The starting design was an 85-residue minibinder that laid its first two helices against a largely helical face of YpeA from Candidatus Methanoplasma termitum. All structures and outcomes described here are computational predictions, untested by experiment.

Target sequence: MEIVRACEDDLPEILALQRLAFYDNSIRYGDPNMPPMPQTLDELRAESKGKVFLKAIENGKIVGTIRGHMDGEICRVSKVMVLPDHQNRGIAHKLLDAIEDEFRVRVFELKTGYLDDKNIHLYKKVGYVLTGEKFWETETLCFVRMRKEKNSPP

Starting binder sequence: QKISALEFFLRLDEVVEKQGNPKEIWRAFGAAFPKVYKRIGPKIPSPFGEIPEELAEELLEKLRKAKTLEEAQKAFEEFLEKLAQ

Predicted complex (target, then binder):
Amino acid sequence: MEIVRACEDDLPEILALQRLAFYDNSIRYGDPNMPPMPQTLDELRAESKGKVFLKAIENGKIVGTIRGHMDGEICRVSKVMVLPDHQNRGIAHKLLDAIEDEFRVRVFELKTGYLDDKNIHLYKKVGYVLTGEKFWETETLCFVRMRKEKNSPP
Amino acid sequence: QKISALEFFLRLDEVVEKQGNPKEIWRAFGAAFPKVYKRIGPKIPSPFGEIPEELAEELLEKLRKAKTLEEAQKAFEEFLEKLAQ
Repeated sequence: MEIVRACEDDLPEILALQRLAFYDNSIRYGDPNMPPMPQTLDELRAESKGKVFLKAIENGKIVGTIRGHMDGEICRVSKVMVLPDHQNRGIAHKLLDAIEDEFRVRVFELKTGYLDDKNIHLYKKVGYVLTGEKFWETETLCFVRMRKEKNSPP
Repeated sequence: QKISALEFFLRLDEVVEKQGNPKEIWRAFGAAFPKVYKRIGPKIPSPFGEIPEELAEELLEKLRKAKTLEEAQKAFEEFLEKLAQ
């Protein structure tokens, strides 16, 4: 398995993974909430112009992805997603390490579902801590913010 | 024959992206899921492990022919019900 930057030609596959990951989470947690996104491919292309996307590749296929972008001096990490049948193999951990290597900054932040205990546990293992902030991203999802502080960049 | 969930969403995206209102069609899919779940309960592992190709193609054809968002939502509901069986 390798982790590299995604390009524009990867976005259709990343979008399909995004839809699968959100629907699978709804089923796993028994949450009747609306699946999160009517995001179109054109909207994803527009988003990608301001962000670094990484892809995890196994046997020539994208099995995971992550995004990062700068917001002032903070790197915002988002959309950490791994195919359901490739989870619990440390792929999400490796994606988190890899996106941090793409940005030479001290502070990384992410948001995750308030009830997403599995992902919160993962983020704590990689050094993120809850900030105490809660907020609605959509009508159906309440998110919490987590933050990781690293050594100062060279 | 069966296809992966990822292949299913790739094919679904190809059909939906050719419509004049792809965002609204994705919202119709989102609306169908909790509706089906309320009716049959939350007893199921993911319906998207592997998908019967015939069932996927039935949905895609109904979406190509749908003239209203209500028809699209109904097609998604029927697909999810059959997949959960």

On binder helix 1, A5, L6, F9 and L10 covered the hydrophobic patch around target A16, L17 and L20, while D13 formed a salt bridge with target R19. On helix 2, K23 paired with target E43, W26 lay against target R19 and P38, F29 met target Y23, and F33 rested on target S26 and I27. Binder loop residue S46 hydrogen-bonded to target D24.

## Variant 1

The combination of L6R, K23L and F29I was predicted to be strongly deleterious. The binder could no longer be placed reliably, so its new contacts are unknown. Putting a charge against target A16 and L17 and removing the partner of target E43 are both plausible causes.

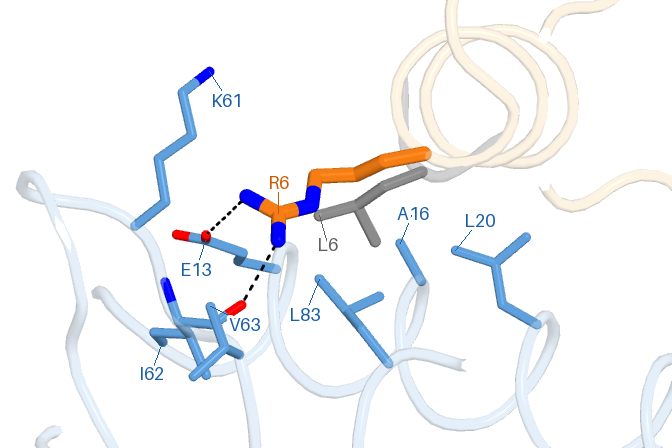
L6R near target A16, L20 and L83, with the old side chain gray, the new one orange and target residues blue. In every panel, a dashed line is a polar contact in that particular model; the description keeps to bonds found in a majority of the models.

## Variant 2

Together, P22L, R27P and F33Q were predicted to be strongly deleterious. Binder L22 lost steady contact with target T40, and Q33 exchanged target S26 and I27 for a hydrogen bond to target Y23. The salt bridge to target E43 also disappeared, perhaps because the new proline distorted helix 2.

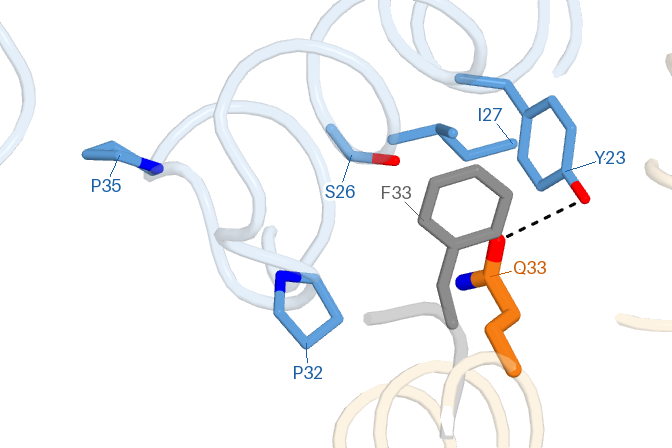
F33Q beside target Y23, S26 and I27.

## Variant 3

R27K with P34K was predicted to be beneficial, and this variant became the working design. Both lysines only grazed the target, where their predecessors had rested on target P38 and P32. However, binder W26 gained target P36, and F33 gained target P32. Removing a helical proline may have let helix 2 settle better, though neither mutation was tested alone.

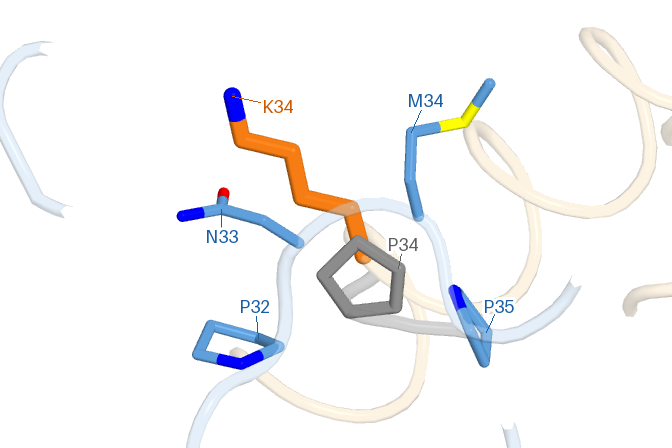
P34K near target P32 and N33.

## Variant 4

The prediction for F9L, K23Y and F29Y was strongly deleterious. The smaller binder L9 kept target A16 and L20 but no longer reached target R19 and Y23. The tyrosine at binder position 23 could not form the salt bridge to target E43, and binder Y29 only brushed target Y23. Both helices thus gave up contacts.

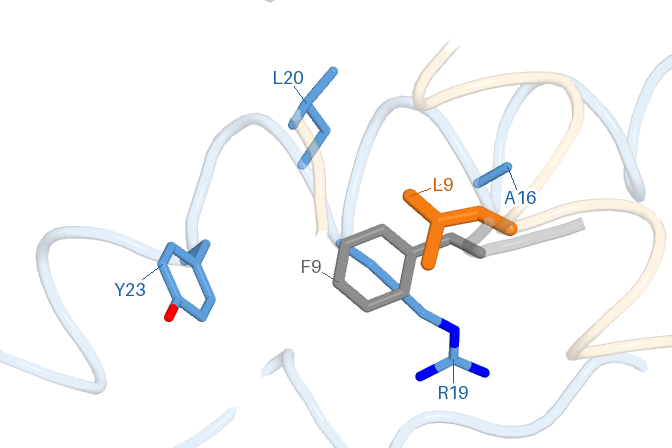
F9L with target A16, R19, L20 and Y23.

## Variant 5

On its own, K23R was predicted to be neutral and was not kept. Arginine lost target T40 but preserved the contact with target P38 and the salt bridge to target E43, suggesting that either positive side chain serves here.

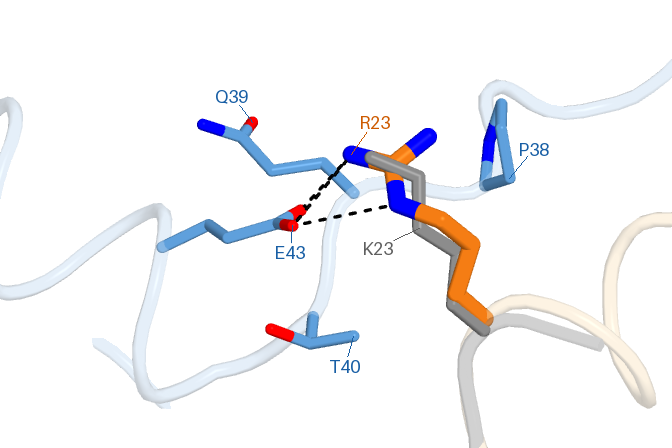
K23R near target P38, T40 and E43.

## Variant 6

The loop mutation I44L was predicted to be beneficial and joined the working design. Both side chains sat against target I27, while binder W26 and F29 lost target P36, so the contacts do not explain the gain. Leucine, which branches farther from the backbone, may simply fit this loop better.

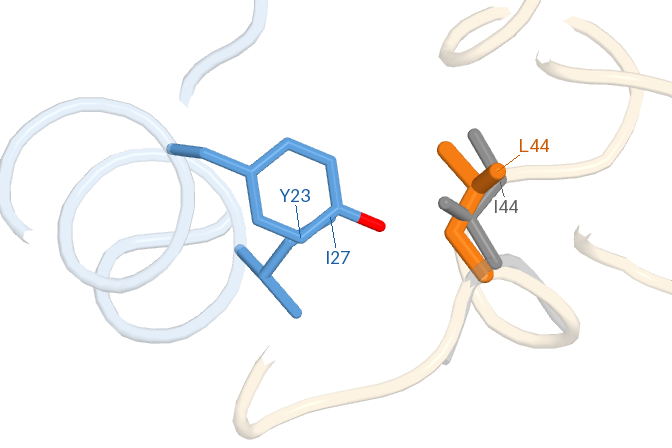
I44L beside target Y23 and I27.

## Variant 7

Combining K23R, F33L and F48M was predicted to be beneficial, and all three were carried forward. Binder L33 kept target Y23 and traded target S26 and I27 for M34, which binder Y37 now also reached. In the loop, M48 released target L20 but retained target Y23 and the backbone hydrogen bond to target D24. Binder R23 still paired with target E43. Since K23R alone had been neutral, the gain probably involved one or both phenylalanine replacements.

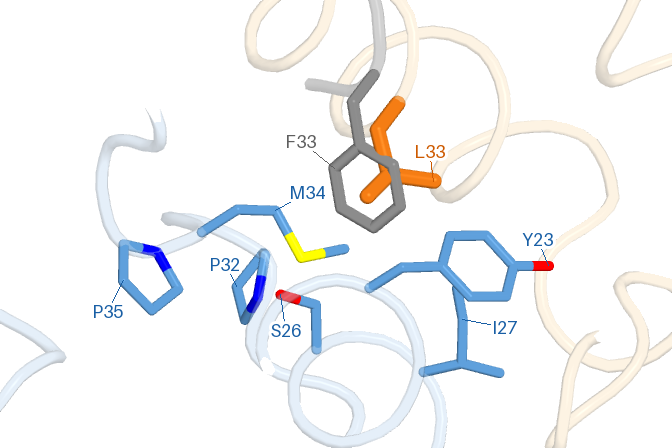
F33L among target Y23, S26, I27 and M34.

## Variant 8

D13W, F29I and L44T were predicted to be strongly deleterious as a set. No reliable placement of the binder emerged. Tryptophan cannot replace the charge pairing with target R19, and the other mutations shrank side chains that had met target M37 and I27, but the causes cannot be separated.

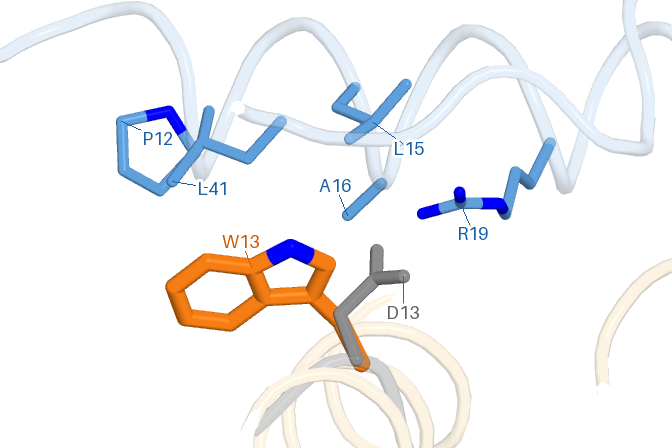
D13W near target L15, R19 and L41.

## Variant 9

Pairing F29V with L44W was predicted to be deleterious. Binder V29 had no stable contact to replace target M37, whereas W44 kept target I27 and added packing and a hydrogen bond with target Y23. Binder L33 and Y37 both lost target M34. The bulky indole may have displaced helix 2, or valine may have supported it poorly.

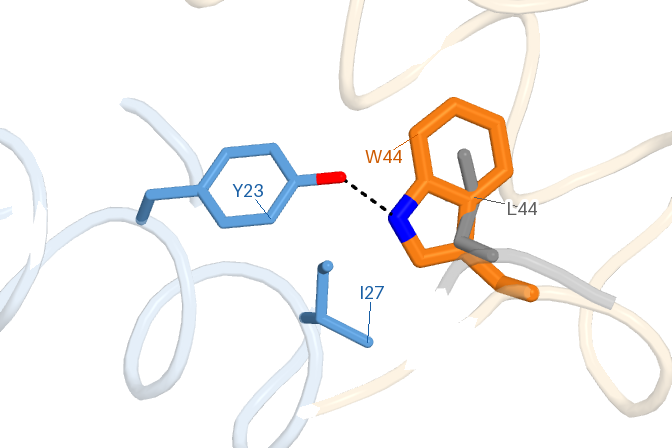
L44W beside target Y23 and I27.

## Variant 10

For Y37Q, on helix 2, the prediction was neutral, and tyrosine stayed. Glutamine kept target I27 and gave up target G30 and M34 for a hydrogen bond to the backbone of target S26. Binder L33 shifted from target M34 to S26, and F29 lost target M37. Those methionine contacts therefore seemed replaceable.

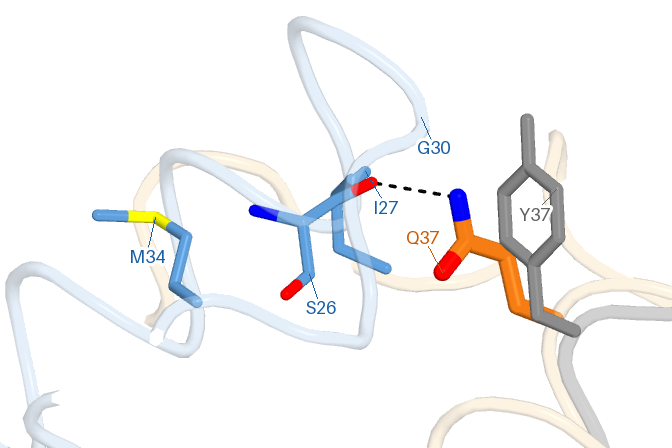
Y37Q with target S26, I27, G30 and M34.

## Variant 11

W26Y was predicted to be neutral, leaving the working design unchanged. Tyrosine still lay against target R19 and P38, losing target M37 but hydrogen-bonding to the arginine. Either aromatic ring appeared able to cover this surface.

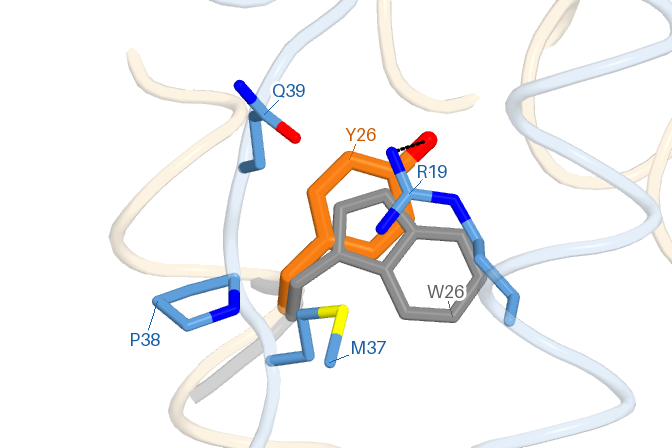
W26Y near target R19, M37 and P38.

## Variant 12

Introduced together, M48V and L80Y were predicted to be deleterious. Binder V48 moved onto target L20 and P84, losing target Y23 and the backbone hydrogen bond to target D24. On helix 4, Y80 made fuller contact with target Y23 than leucine had, which apparently did not offset the rearranged loop.

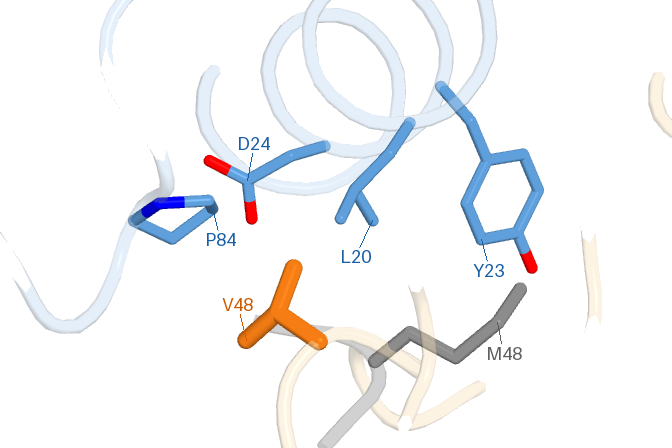
M48V among target L20, Y23, D24 and P84.

## Variant 13

The variant carrying L10A, E17D and P45L was predicted to be deleterious. Both helix 1 mutations shortened a side chain: A10 lost target P12 and only skimmed target A16, and D17 no longer hydrogen-bonded to the backbone of target L41. In the loop, L45 lost the backbone hydrogen bond to target Y23. Reduced reach and a looser loop could each have contributed.

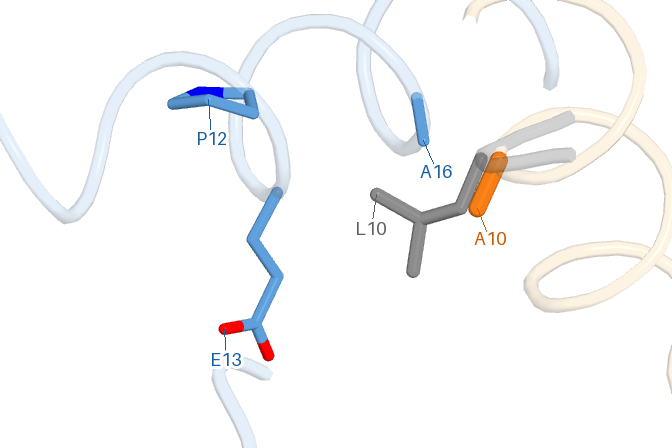
L10A beside target P12 and A16.

## Variant 14

A5M, D13Y and R23K were jointly predicted to be strongly deleterious. Binder M5 met target Y23 instead of L20, and Y13 touched target P12, L15 and L41 but forfeited the salt bridge to target R19. Binder L33 also lost target Y23 and M34. Lysine kept the pairing with target E43 and had earlier matched arginine, so the helix 1 mutations are the likelier causes.

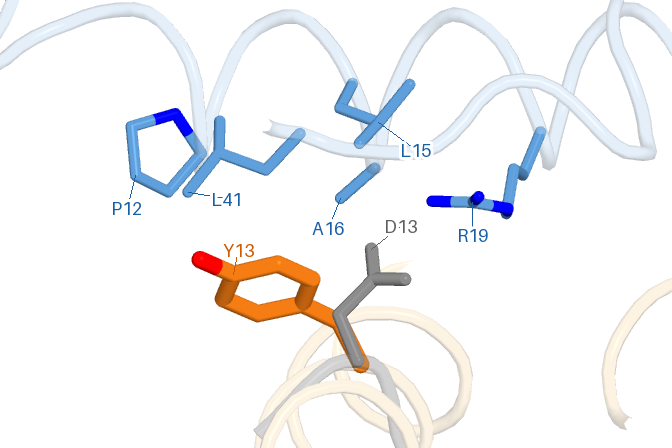
D13Y with target P12, L15, R19 and L41.

## Variant 15

With R23D and L44Q, the predicted effect was strongly deleterious. Binder D23 lost the salt bridge and put a negative charge near target E43, while the polar Q44 lost its hold on target I27. Charge repulsion and the loss of hydrophobic packing are both reasonable explanations.

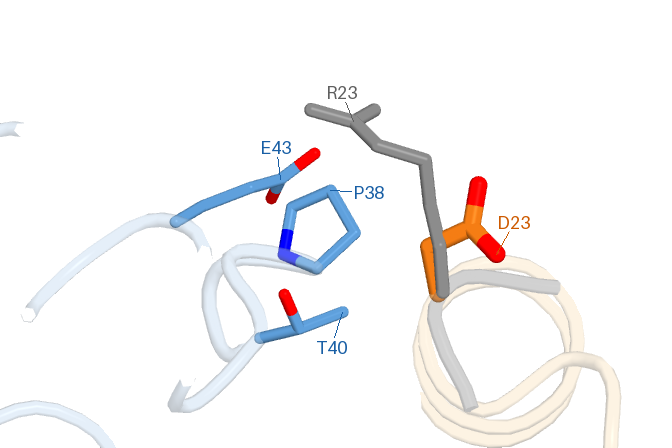
R23D near target P38, T40 and E43.

## Variant 16

Y37F plus M48K was predicted to be deleterious. Binder F37 kept target I27 and G30 and exchanged target M34 for P32. Binder K48 touched only target P84, losing target Y23 and the backbone hydrogen bond to target D24. Because position 37 had tolerated glutamine, suspicion falls more on the lysine, whose losses resembled those of M48V.

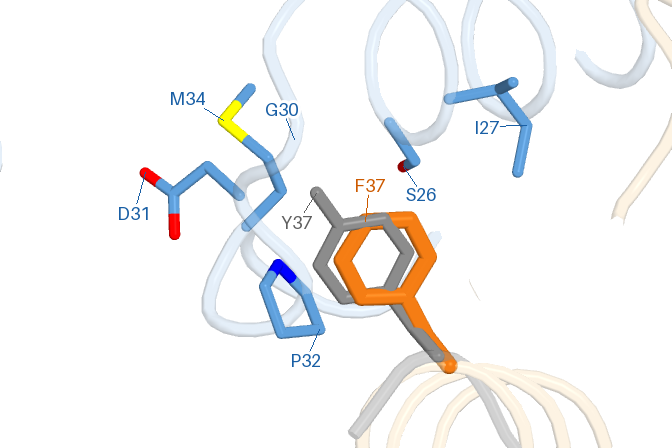
Y37F among target I27, G30, P32 and M34.

## Variant 17

In combination, A5V, E17F and P47N were predicted to be deleterious. Binder V5 stayed on target L20, and N47 kept target P84 while adding a backbone hydrogen bond to target D24. Binder F17, however, lost both the packing and the hydrogen bond with target L41, and binder L33 and Y37 left target M34. As in variant 13, removing the glutamate may have mattered.

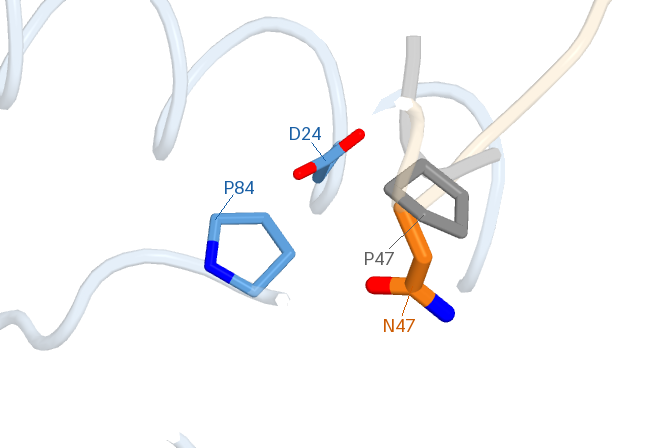
P47N beside target D24 and P84.

## The final design

The best design was variant 7, carrying K23R, R27K, F33L, P34K, I44L and F48M. It was predicted to be far better than the start, with a confidently modelled interface.

Final binder sequence: QKISALEFFLRLDEVVEKQGNPREIWKAFGAALKKVYKRIGPKLPSPMGEIPEELAEELLEKLRKAKTLEEAQKAFEEFLEKLAQ

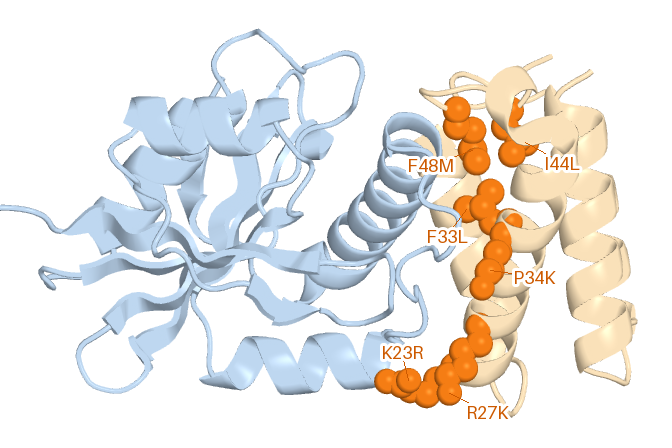
The final complex, with the target pale blue, the binder pale orange and side chains that differ from the start as orange spheres.

## What the target wants

On binder helix 1, the predictions favored hydrophobic A5, L6, F9 and L10 over the patch around target A16 and L20, followed by aspartate at 13 for target R19 and glutamate at 17 to reach the backbone of target L41. On helix 2, they favored lysine or arginine at 23 for target E43, tryptophan or tyrosine at 26 against target R19 and P38, and phenylalanine at 29. Lysines at 27 and 34 and leucine at 33 belonged to beneficial combinations, while 37 accepted tyrosine or glutamine. In the binder loop, they favored leucine at 44 against target I27 and methionine at 48 against target Y23, with backbone hydrogen bonds to target Y23 and D24 intact.

The predictions argued against breaking either salt bridge, shortening or charging the hydrophobic side chains of helix 1, and placing polar or very bulky residues at binder position 44, or valine or lysine at 48. These cautions all come from combined mutations, so they are less certain than the single-mutation results.